# A minibinder against a Hyphomicrobiales response regulatory domain

The surface covered by this binder combined a largely nonpolar helical patch with neighbouring loops rich in charged side chains. It belonged to a response regulatory domain-containing protein from Hyphomicrobiales. All structures and binding outcomes described here were computed rather than measured.

Target sequence: MTQSSPWIAIVDDDPAVLKALARFLRLRAIEVRTYVSAQDFLASLPEKTSDELPECLIVDLQMPEMSGLELQHHLNRAGIRIPTIVITASREAEMRDQCEAAGAESYLLKPLEDTSLLAAINEIRAMPDQRKRPR

Starting binder, 87 residues: GGLDVYFKAEEIVDKEGKEVVEVRVRVSDGKSVLERTVRVLKKYVGKKFYYRAIDLKQYLFLAKMAGAPLEEVRKYVERMAKKFKER

This is the structural model for those sequences.
């Protein structure tokens, strides 16, 4: 039985942000795959088993068409569990509450300091693997 | 080496006494310097403007930490400066 290498998904509608963030993480030996939209990420999932899912999903909250919160809801309805870090400019307490209720492990405010994102990733990596797909 | 990054967004009063929000960016790779300033009348500044300023600051920190080429940073800053002027 073959296991895939651990990797992190990044979803953000700004290609320059994706490129910069991917470069930042790859310099730290973190395998990264990038998606310019929530729909692109969702489209990638039907062929993955639970251990082929990303170990962590980093998602920007404010995206056109499907927000990071809407993506969380889609994954929840599909029974797919991926530890999730939400990144946002929104300081509204209700939005934080909604993302946390939807299962986000972390809710990080922009602009990110490098220690907060890496710390959130490290916390997820220290947890037991909870990734799930429905059978 | 690497990128030196400066970002500041602040409310000021211009020479004519008008209240504006000013966003100032300076980025250097040691060889070349990018400088850009955008001013928008405070009465036209809403959540969209502030979210754009936060996104720009976030990008600049990522670009610094990632060692992005200055020309890529310049293109992004120019694109965002244009968006600040959109209502």
């Amino acid at each position: 039985m073959t296991q895939s290498s651990p990797w992190i998904a990044i979803v953000d509608d700004d290609p320059a942000v994706l490129k910069a963030l991917a470069r930042f993480l790859r310099l730290r030996a973190i395998e990264v795959r990038t998606y310019v939209s929530a729909q692109d990420f969702l489209a990638s999932l039907p062929e993955k088993t639970s251990d082929e899912l990303p170990e962590c999903l980093i998602v920007d909250l404010q995206m056109p068409e499907m927000s990071g919160l809407e993506l969380q809801h889609h994954l929840n309805r599909a029974g797919i569990r991926i530890p999730t870090i939400v990144i946002t400019a929104s300081r509204e307490a209700e939005m934080r509450d909604q993302c946390e209720a939807a299962g986000a492990e972390s809710y990080l405010l922009k602009p990110l300091e490098d220690t907060s994102l890496l710390a959130a990733i490290n916390e997820i990596r220290a947890m037991p693997d909870q990734r799930k797909r429905p059978r | 080496g690497g990128l030196d990054v400066y970002f500041k967004a602040e409310e000021i009063v211009d020479k004519e006494g008008k209240e504006v929000v000013e966003v100032r960016v300076r980025v250097s790779d040691g060889k070349s310097v990018l400088e850009r300033t955008v001013r928008v009348l405070k009465k036209y500044v809403g959540k969209k403007f502030y979210y754009r300023a936060i996104d720009l600051k976030q990008y600049l920190f990522l670009a610094k930490m990632a060692g992005a080429p200055l020309e890529e940073v310049r293109k992004y800053v120019e694109r965002m400066a244009k968006k600040f002027k959109e209502r």

The binder's first helix ran from target A89 and E92, past the K110–L112 loop, to A20, R23 and F24. Its second helix met target D14, A16 and K19. Each design was made from the template, meaning the best binder so far, and compared with it.

## 1. Y59I and G67F

Binder Y59, in the first helix, lay against target A16, V17 and A20, while loop residue G67 grazed target R23. With Y59I and G67F, the design ranked far lower and had no reliable pose. Either losing the ring or crowding the loop could have been responsible.

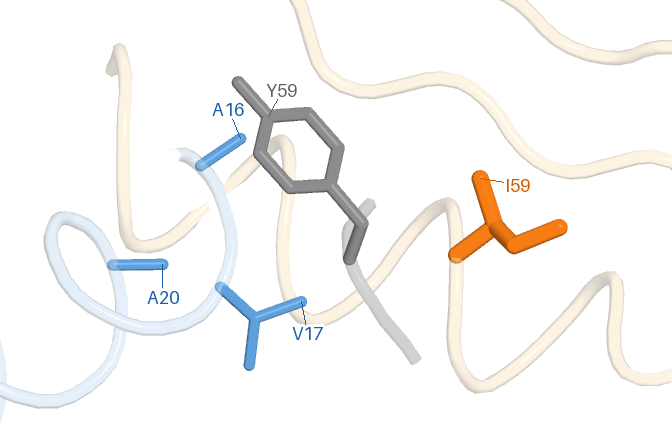
Y59I beside target A16, V17 and A20, with the old side chain gray, the new one orange and target residues blue. Only one of the repeated predictions is pictured each time, with dashes for its possible hydrogen bonds; the text follows the consensus of the predictions, so the two can differ.

## 2. V45A and Y51K

Binder V45, in a loop, had no persistent target contact, and Y51 rested on target A89. Editing both left the ranking about level. The new lysine lay against target Q62, suggesting that this end of the first helix did not require a ring. The template was retained.

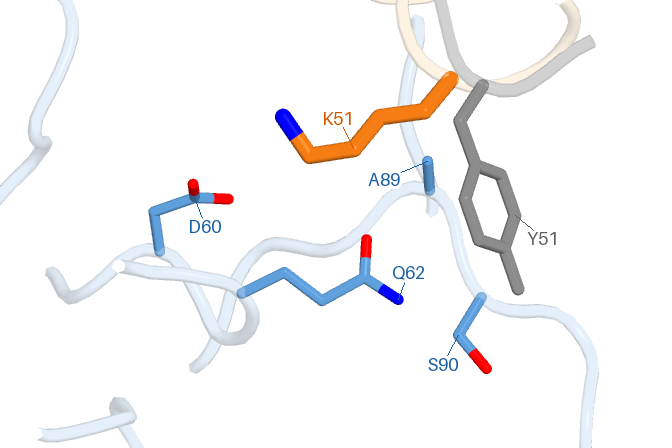
Y51K near target Q62, A89 and S90.

## 3. Y76R

In the second helix, binder Y76 hydrogen-bonded to target D14 and touched A16. Arginine here made a far poorer predicted binder. No dependable pose emerged, so a possible charge pair with D14 apparently could not replace the ring.

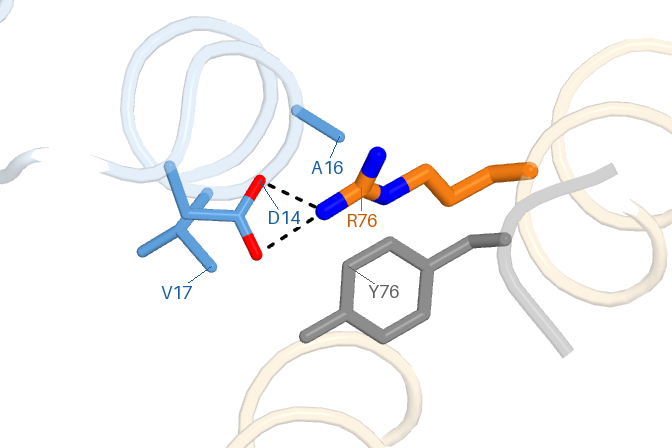
Y76R near target D14, A16 and V17.

## 4. A63R and G67E

Binder A63 and G67 only brushed target A20 and R23, respectively. With long, charged residues at both positions, the design scored far below the template. It could not be placed reliably, perhaps because these positions had little spare room.

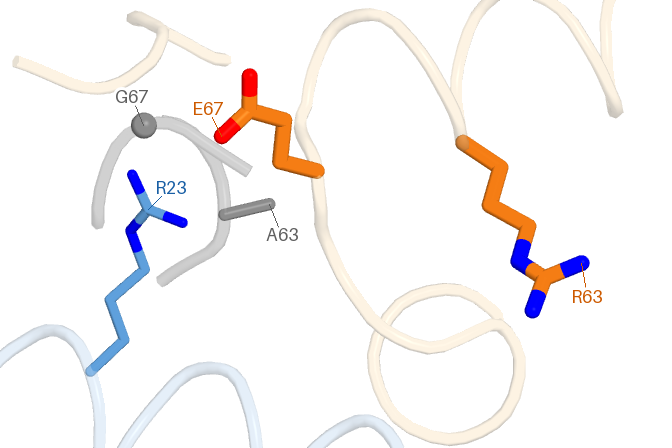
A63R and G67E near target R23, overlaid on the template's pose.

## 5. I54R and L62M

Binder I54 sat against target A89 and K110, and binder L62 against target L21. The edited design was predicted to bind far worse, and its placement was uncertain. Repulsion between the arginine and target R91 or K110 was plausible, although the methionine may also have contributed.

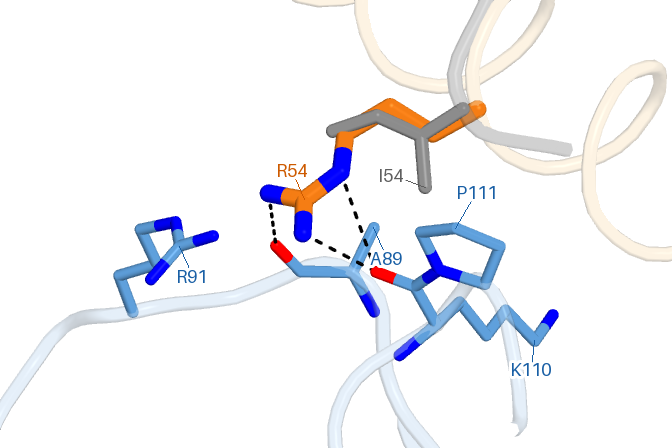
I54R among target A89, R91, K110 and P111.

## 6. Q58N

Binder Q58 lay along target K110, P111 and L112, hydrogen-bonding to the L112 backbone. Shortened by one methylene to asparagine, it gave a far better predicted binder, which became the template. N58 kept the hydrogen bond and the packing against K110 and P111, while binder A66 gained contact with target A20. The shorter amide probably let the helix seat more snugly.

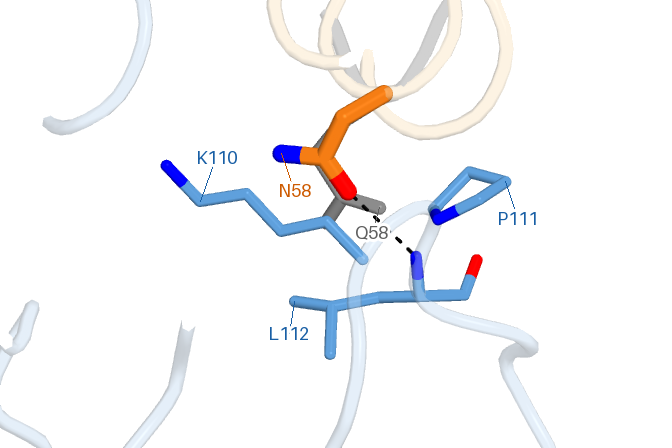
Q58N against target K110, P111 and L112.

## 7. I54L and A66E

Binder I54 touched target A89 and K110, while A66 nestled among target A20, R23 and F24. Replacing both, this design ranked far worse. E66 formed a salt bridge with target R23, but L54 lost target K110. Poorer shape fit or the cost of partly burying a carboxylate may have outweighed the new bridge.

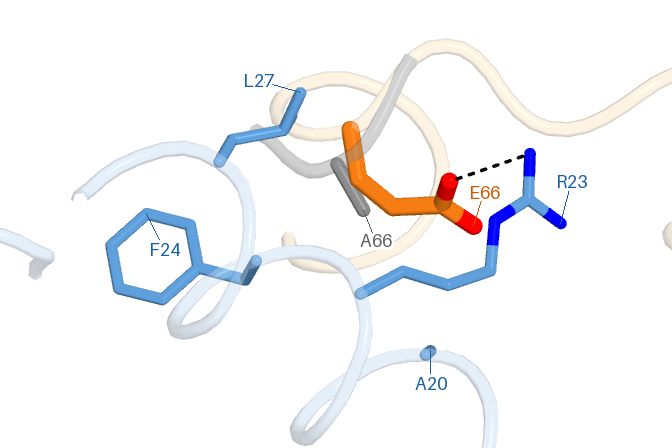
A66E among target A20, R23, F24 and L27.

## 8. A63D and R79M

Binder A63 skimmed target A20, and R79, in the second helix, formed a salt bridge with target D14. The double edit scored far below the template, with no trustworthy pose. An acid beside nonpolar A20, or the loss of the bridge, could have explained this.

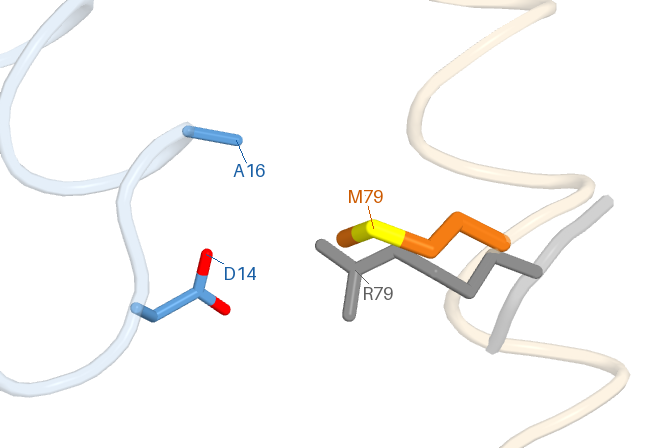
R79M near target D14 and A16.

## 9. V45A

Binder V45, which had no lasting target contact, was now edited alone. The design ranked about the same and was not kept. A45 also stayed off the target, and shifts elsewhere (binder Y51 gaining target Q62, binder F61 losing target P111) had no evident net effect.

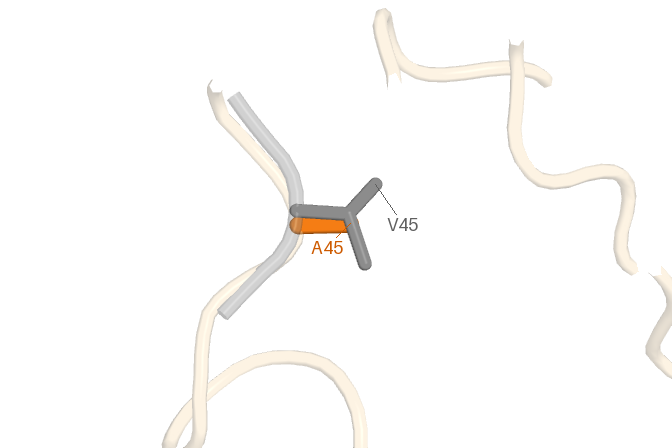
V45A, with no target residue close enough to draw.

## 10. D55N and A68K

Binder D55 formed a salt bridge with target K110, and loop residue A68 lightly touched target R23. The edited design scored level with the template, which stayed. N55 hydrogen-bonded to target K110 and K68 reached target A20 and R23, while binder R79 lost its bridge to target D14. Gains and losses may have cancelled.

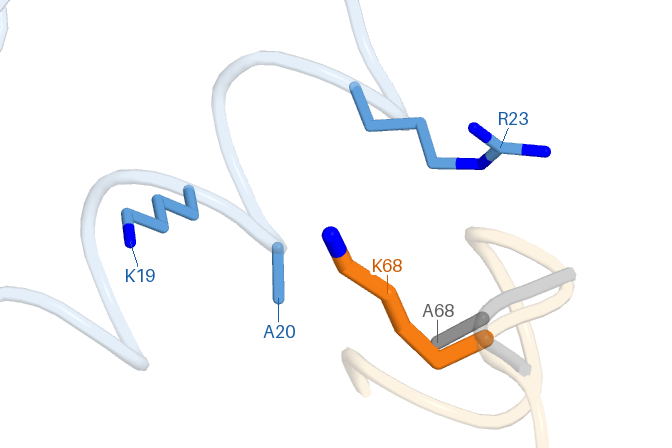
A68K near target K19, A20 and R23.

## 11. N58H and A66L

Binder N58 held the target's K110–L112 loop, and A66 faced target A20, R23 and F24. Enlarging both produced a poorer predicted binder. H58 kept the backbone hydrogen bond and reached target V17, and L66 kept alanine's partners. However, binder M65 and R79 lost target D114 and D14, respectively, suggesting that added bulk shifted the helices.

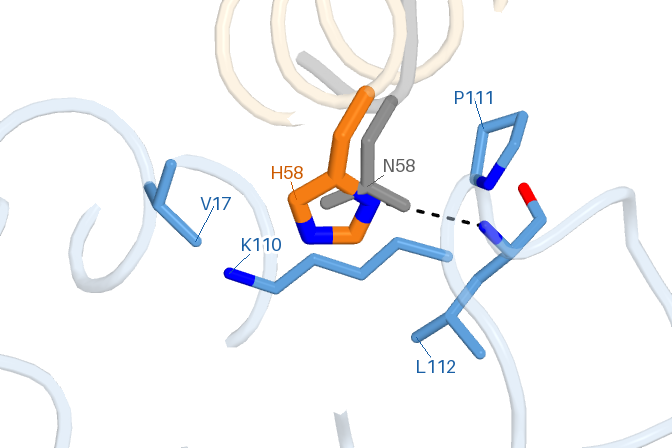
N58H beside target V17, K110, P111 and L112.

## 12. Y76D and R79K

Binder Y76 and R79 both engaged target D14, by a hydrogen bond and a salt bridge. With both edited, the design ranked lower. D76 touched target A16 and paired with K19, but binder K79 found no steady partner. The new bridge apparently did not repay losing the ring and the hold on D14.

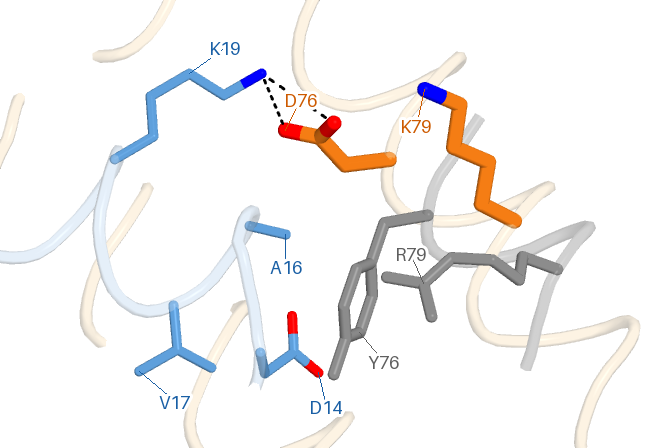
Y76D and R79K near target D14, A16, V17 and K19.

## 13. M65R and Y76K

Binder M65 lay against target F24 and D114, and Y76 met target D14 and A16. With both made basic, the design was predicted to bind far worse and lacked a reliable pose. This echoed Y76R, although M65R may have shared the blame.

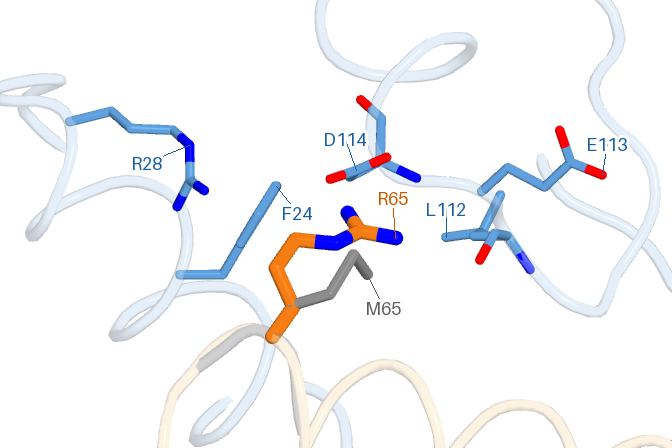
M65R near target F24, R28 and D114, overlaid on the template's pose.

## 14. K57H and A68I

Binder K57 rested on target P111, while A68 scarcely reached target R23. The design carrying both edits scored above the template and replaced it. H57 stayed on target P111 and I68 settled against target A20, although the bridge from binder R79 to target D14 disappeared. A ring against proline or extra nonpolar cover over alanine could each have helped.

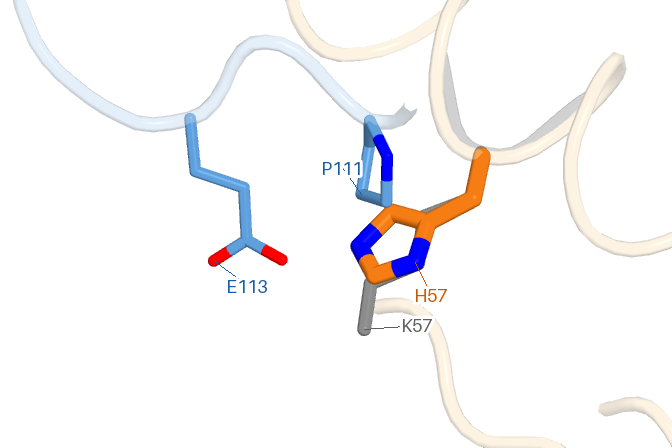
K57H beside target P111 and E113.

## 15. D55N and F61R

Binder D55 paired with target K110, and F61 leaned on target E113. Edited at both, the design ranked higher and became the template. N55 hydrogen-bonded to target K110. R61 lay against target P111, hydrogen-bonded to its backbone and formed a salt bridge with E113. Arginine plausibly suited this acidic edge better than phenylalanine, but neither edit was tested alone.

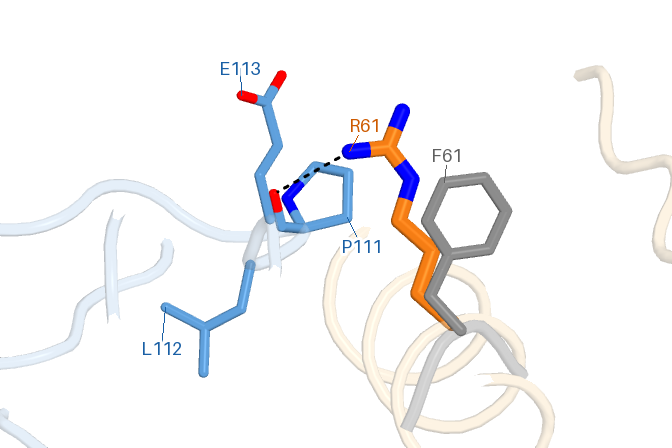
F61R beside target P111, L112 and E113.

## 16. Y59R

In this template, binder Y59 touched target A16. The arginine version ranked worse. R59 kept that contact and bridged to target D14, but binder Y76 lost its hydrogen bond to D14, and contacts with target K19 and R23 also loosened. The ring probably fitted this mostly nonpolar patch better.

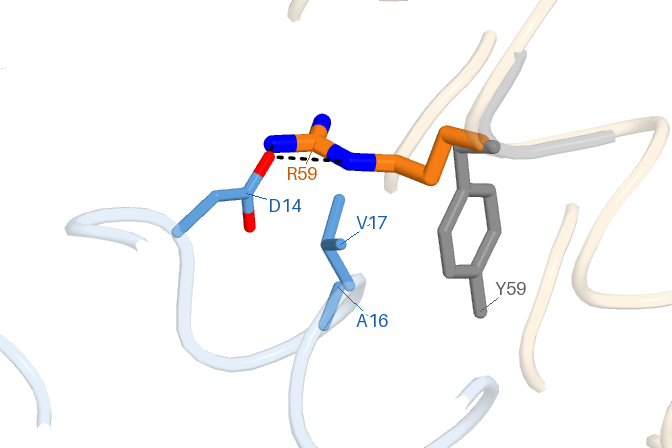
Y59R near target D14, A16 and V17.

## 17. R61D and Y76L

Binder R61 engaged target P111 and E113, and Y76 engaged target D14 and A16. Together, the edits gave a far poorer predicted binder with no credible pose. Likely causes were an acid facing E113, the missing ring, or both.

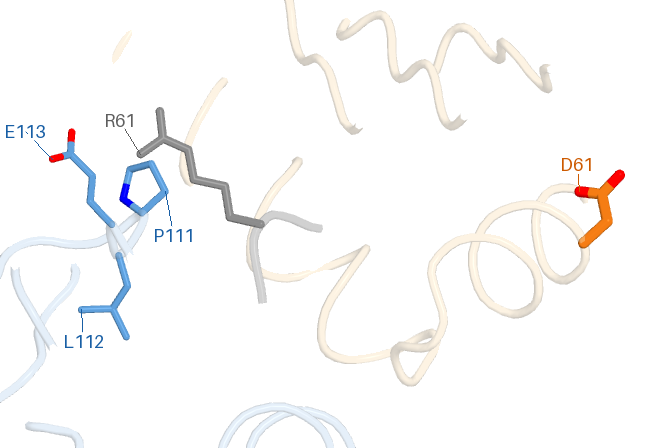
R61D near target P111, L112 and E113, overlaid on the template's pose.

## 18. I54K and M65Q

Binder I54 contacted target A89 and K110, and M65 contacted target F24 and D114. The design with polar replacements scored below the template. K54 kept target A89 but approached the like charge of R91, while Q65 retained only target F24. Repulsion and thinner packing may have outweighed a new bridge from binder R61 to target D114.

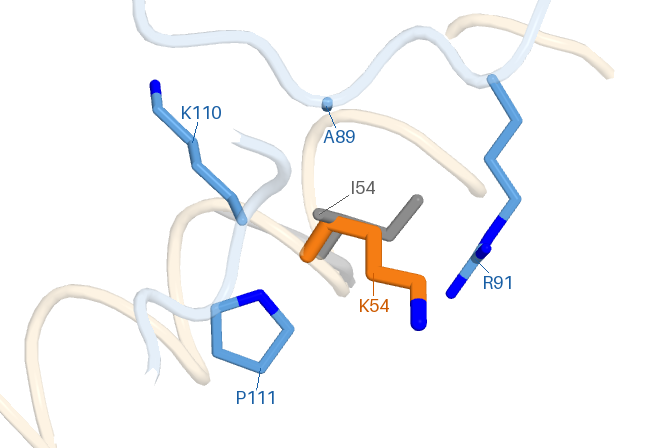
I54K among target A89, R91, K110 and P111.

## 19. Y76F

This edit removed the hydroxyl through which binder Y76 bonded to target D14. Predicted binding was essentially unchanged, and the template stayed. F76 still covered target A16, and binder R79 regained its bridge to target D14. The ring thus seemed to matter more than the hydroxyl, though the bridge may have compensated.

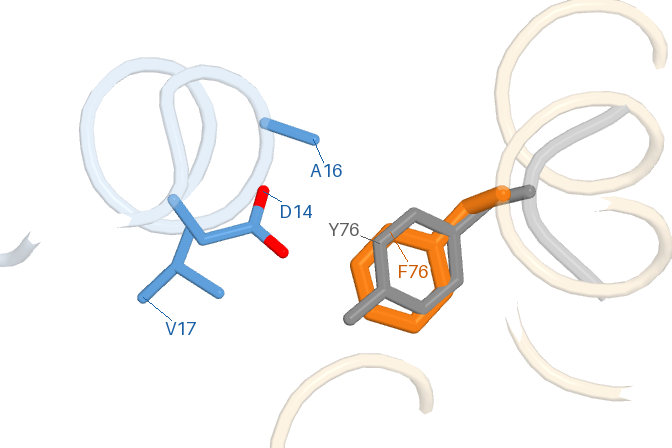
Y76F near target D14, A16 and V17.

## The final design and what the target favored

Design 15 was the best overall. It carried D55N, K57H, Q58N, F61R and A68I, ranked far above the start and had a confidently predicted interface.

Final sequence: GGLDVYFKAEEIVDKEGKEVVEVRVRVSDGKSVLERTVRVLKKYVGKKFYYRAINLHNYLRLAKMAGIPLEEVRKYVERMAKKFKER

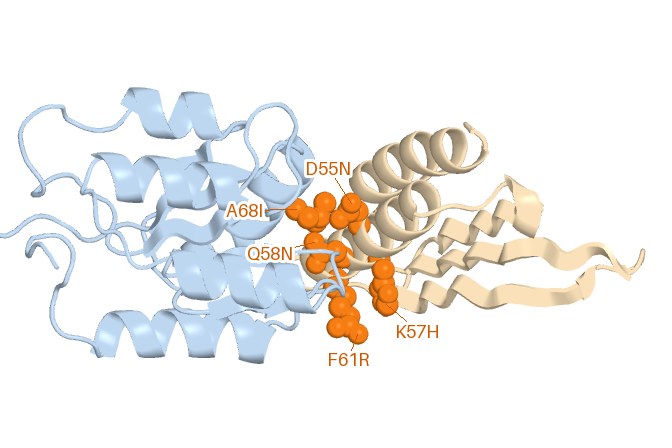
The final complex, with the target pale blue, the binder pale orange and side chains that differ from the start as orange spheres.

Along the target's K110–E113 loop, the predictions most clearly favored a short amide at binder position 58, bonded to the target's L112 backbone. They also favored histidine at 57 and arginine at 61, each as part of a paired edit, and accepted an acid or amide at 55.

Nonpolar packing came from binder I54, Y59, L62, M65, A66 and I68, with an aromatic ring preferred at 76 over target A16. Binder positions 45 and 51 tolerated the edits tried.

The predictions argued against removing the rings at 59 and 76. On evidence from paired edits only, they also disfavored positive charge at 54, an acid at 61, polar residues at 65, and bulk or charge at 63, 66 and 67. A new salt bridge was no guarantee of better predicted binding when existing contacts were disturbed.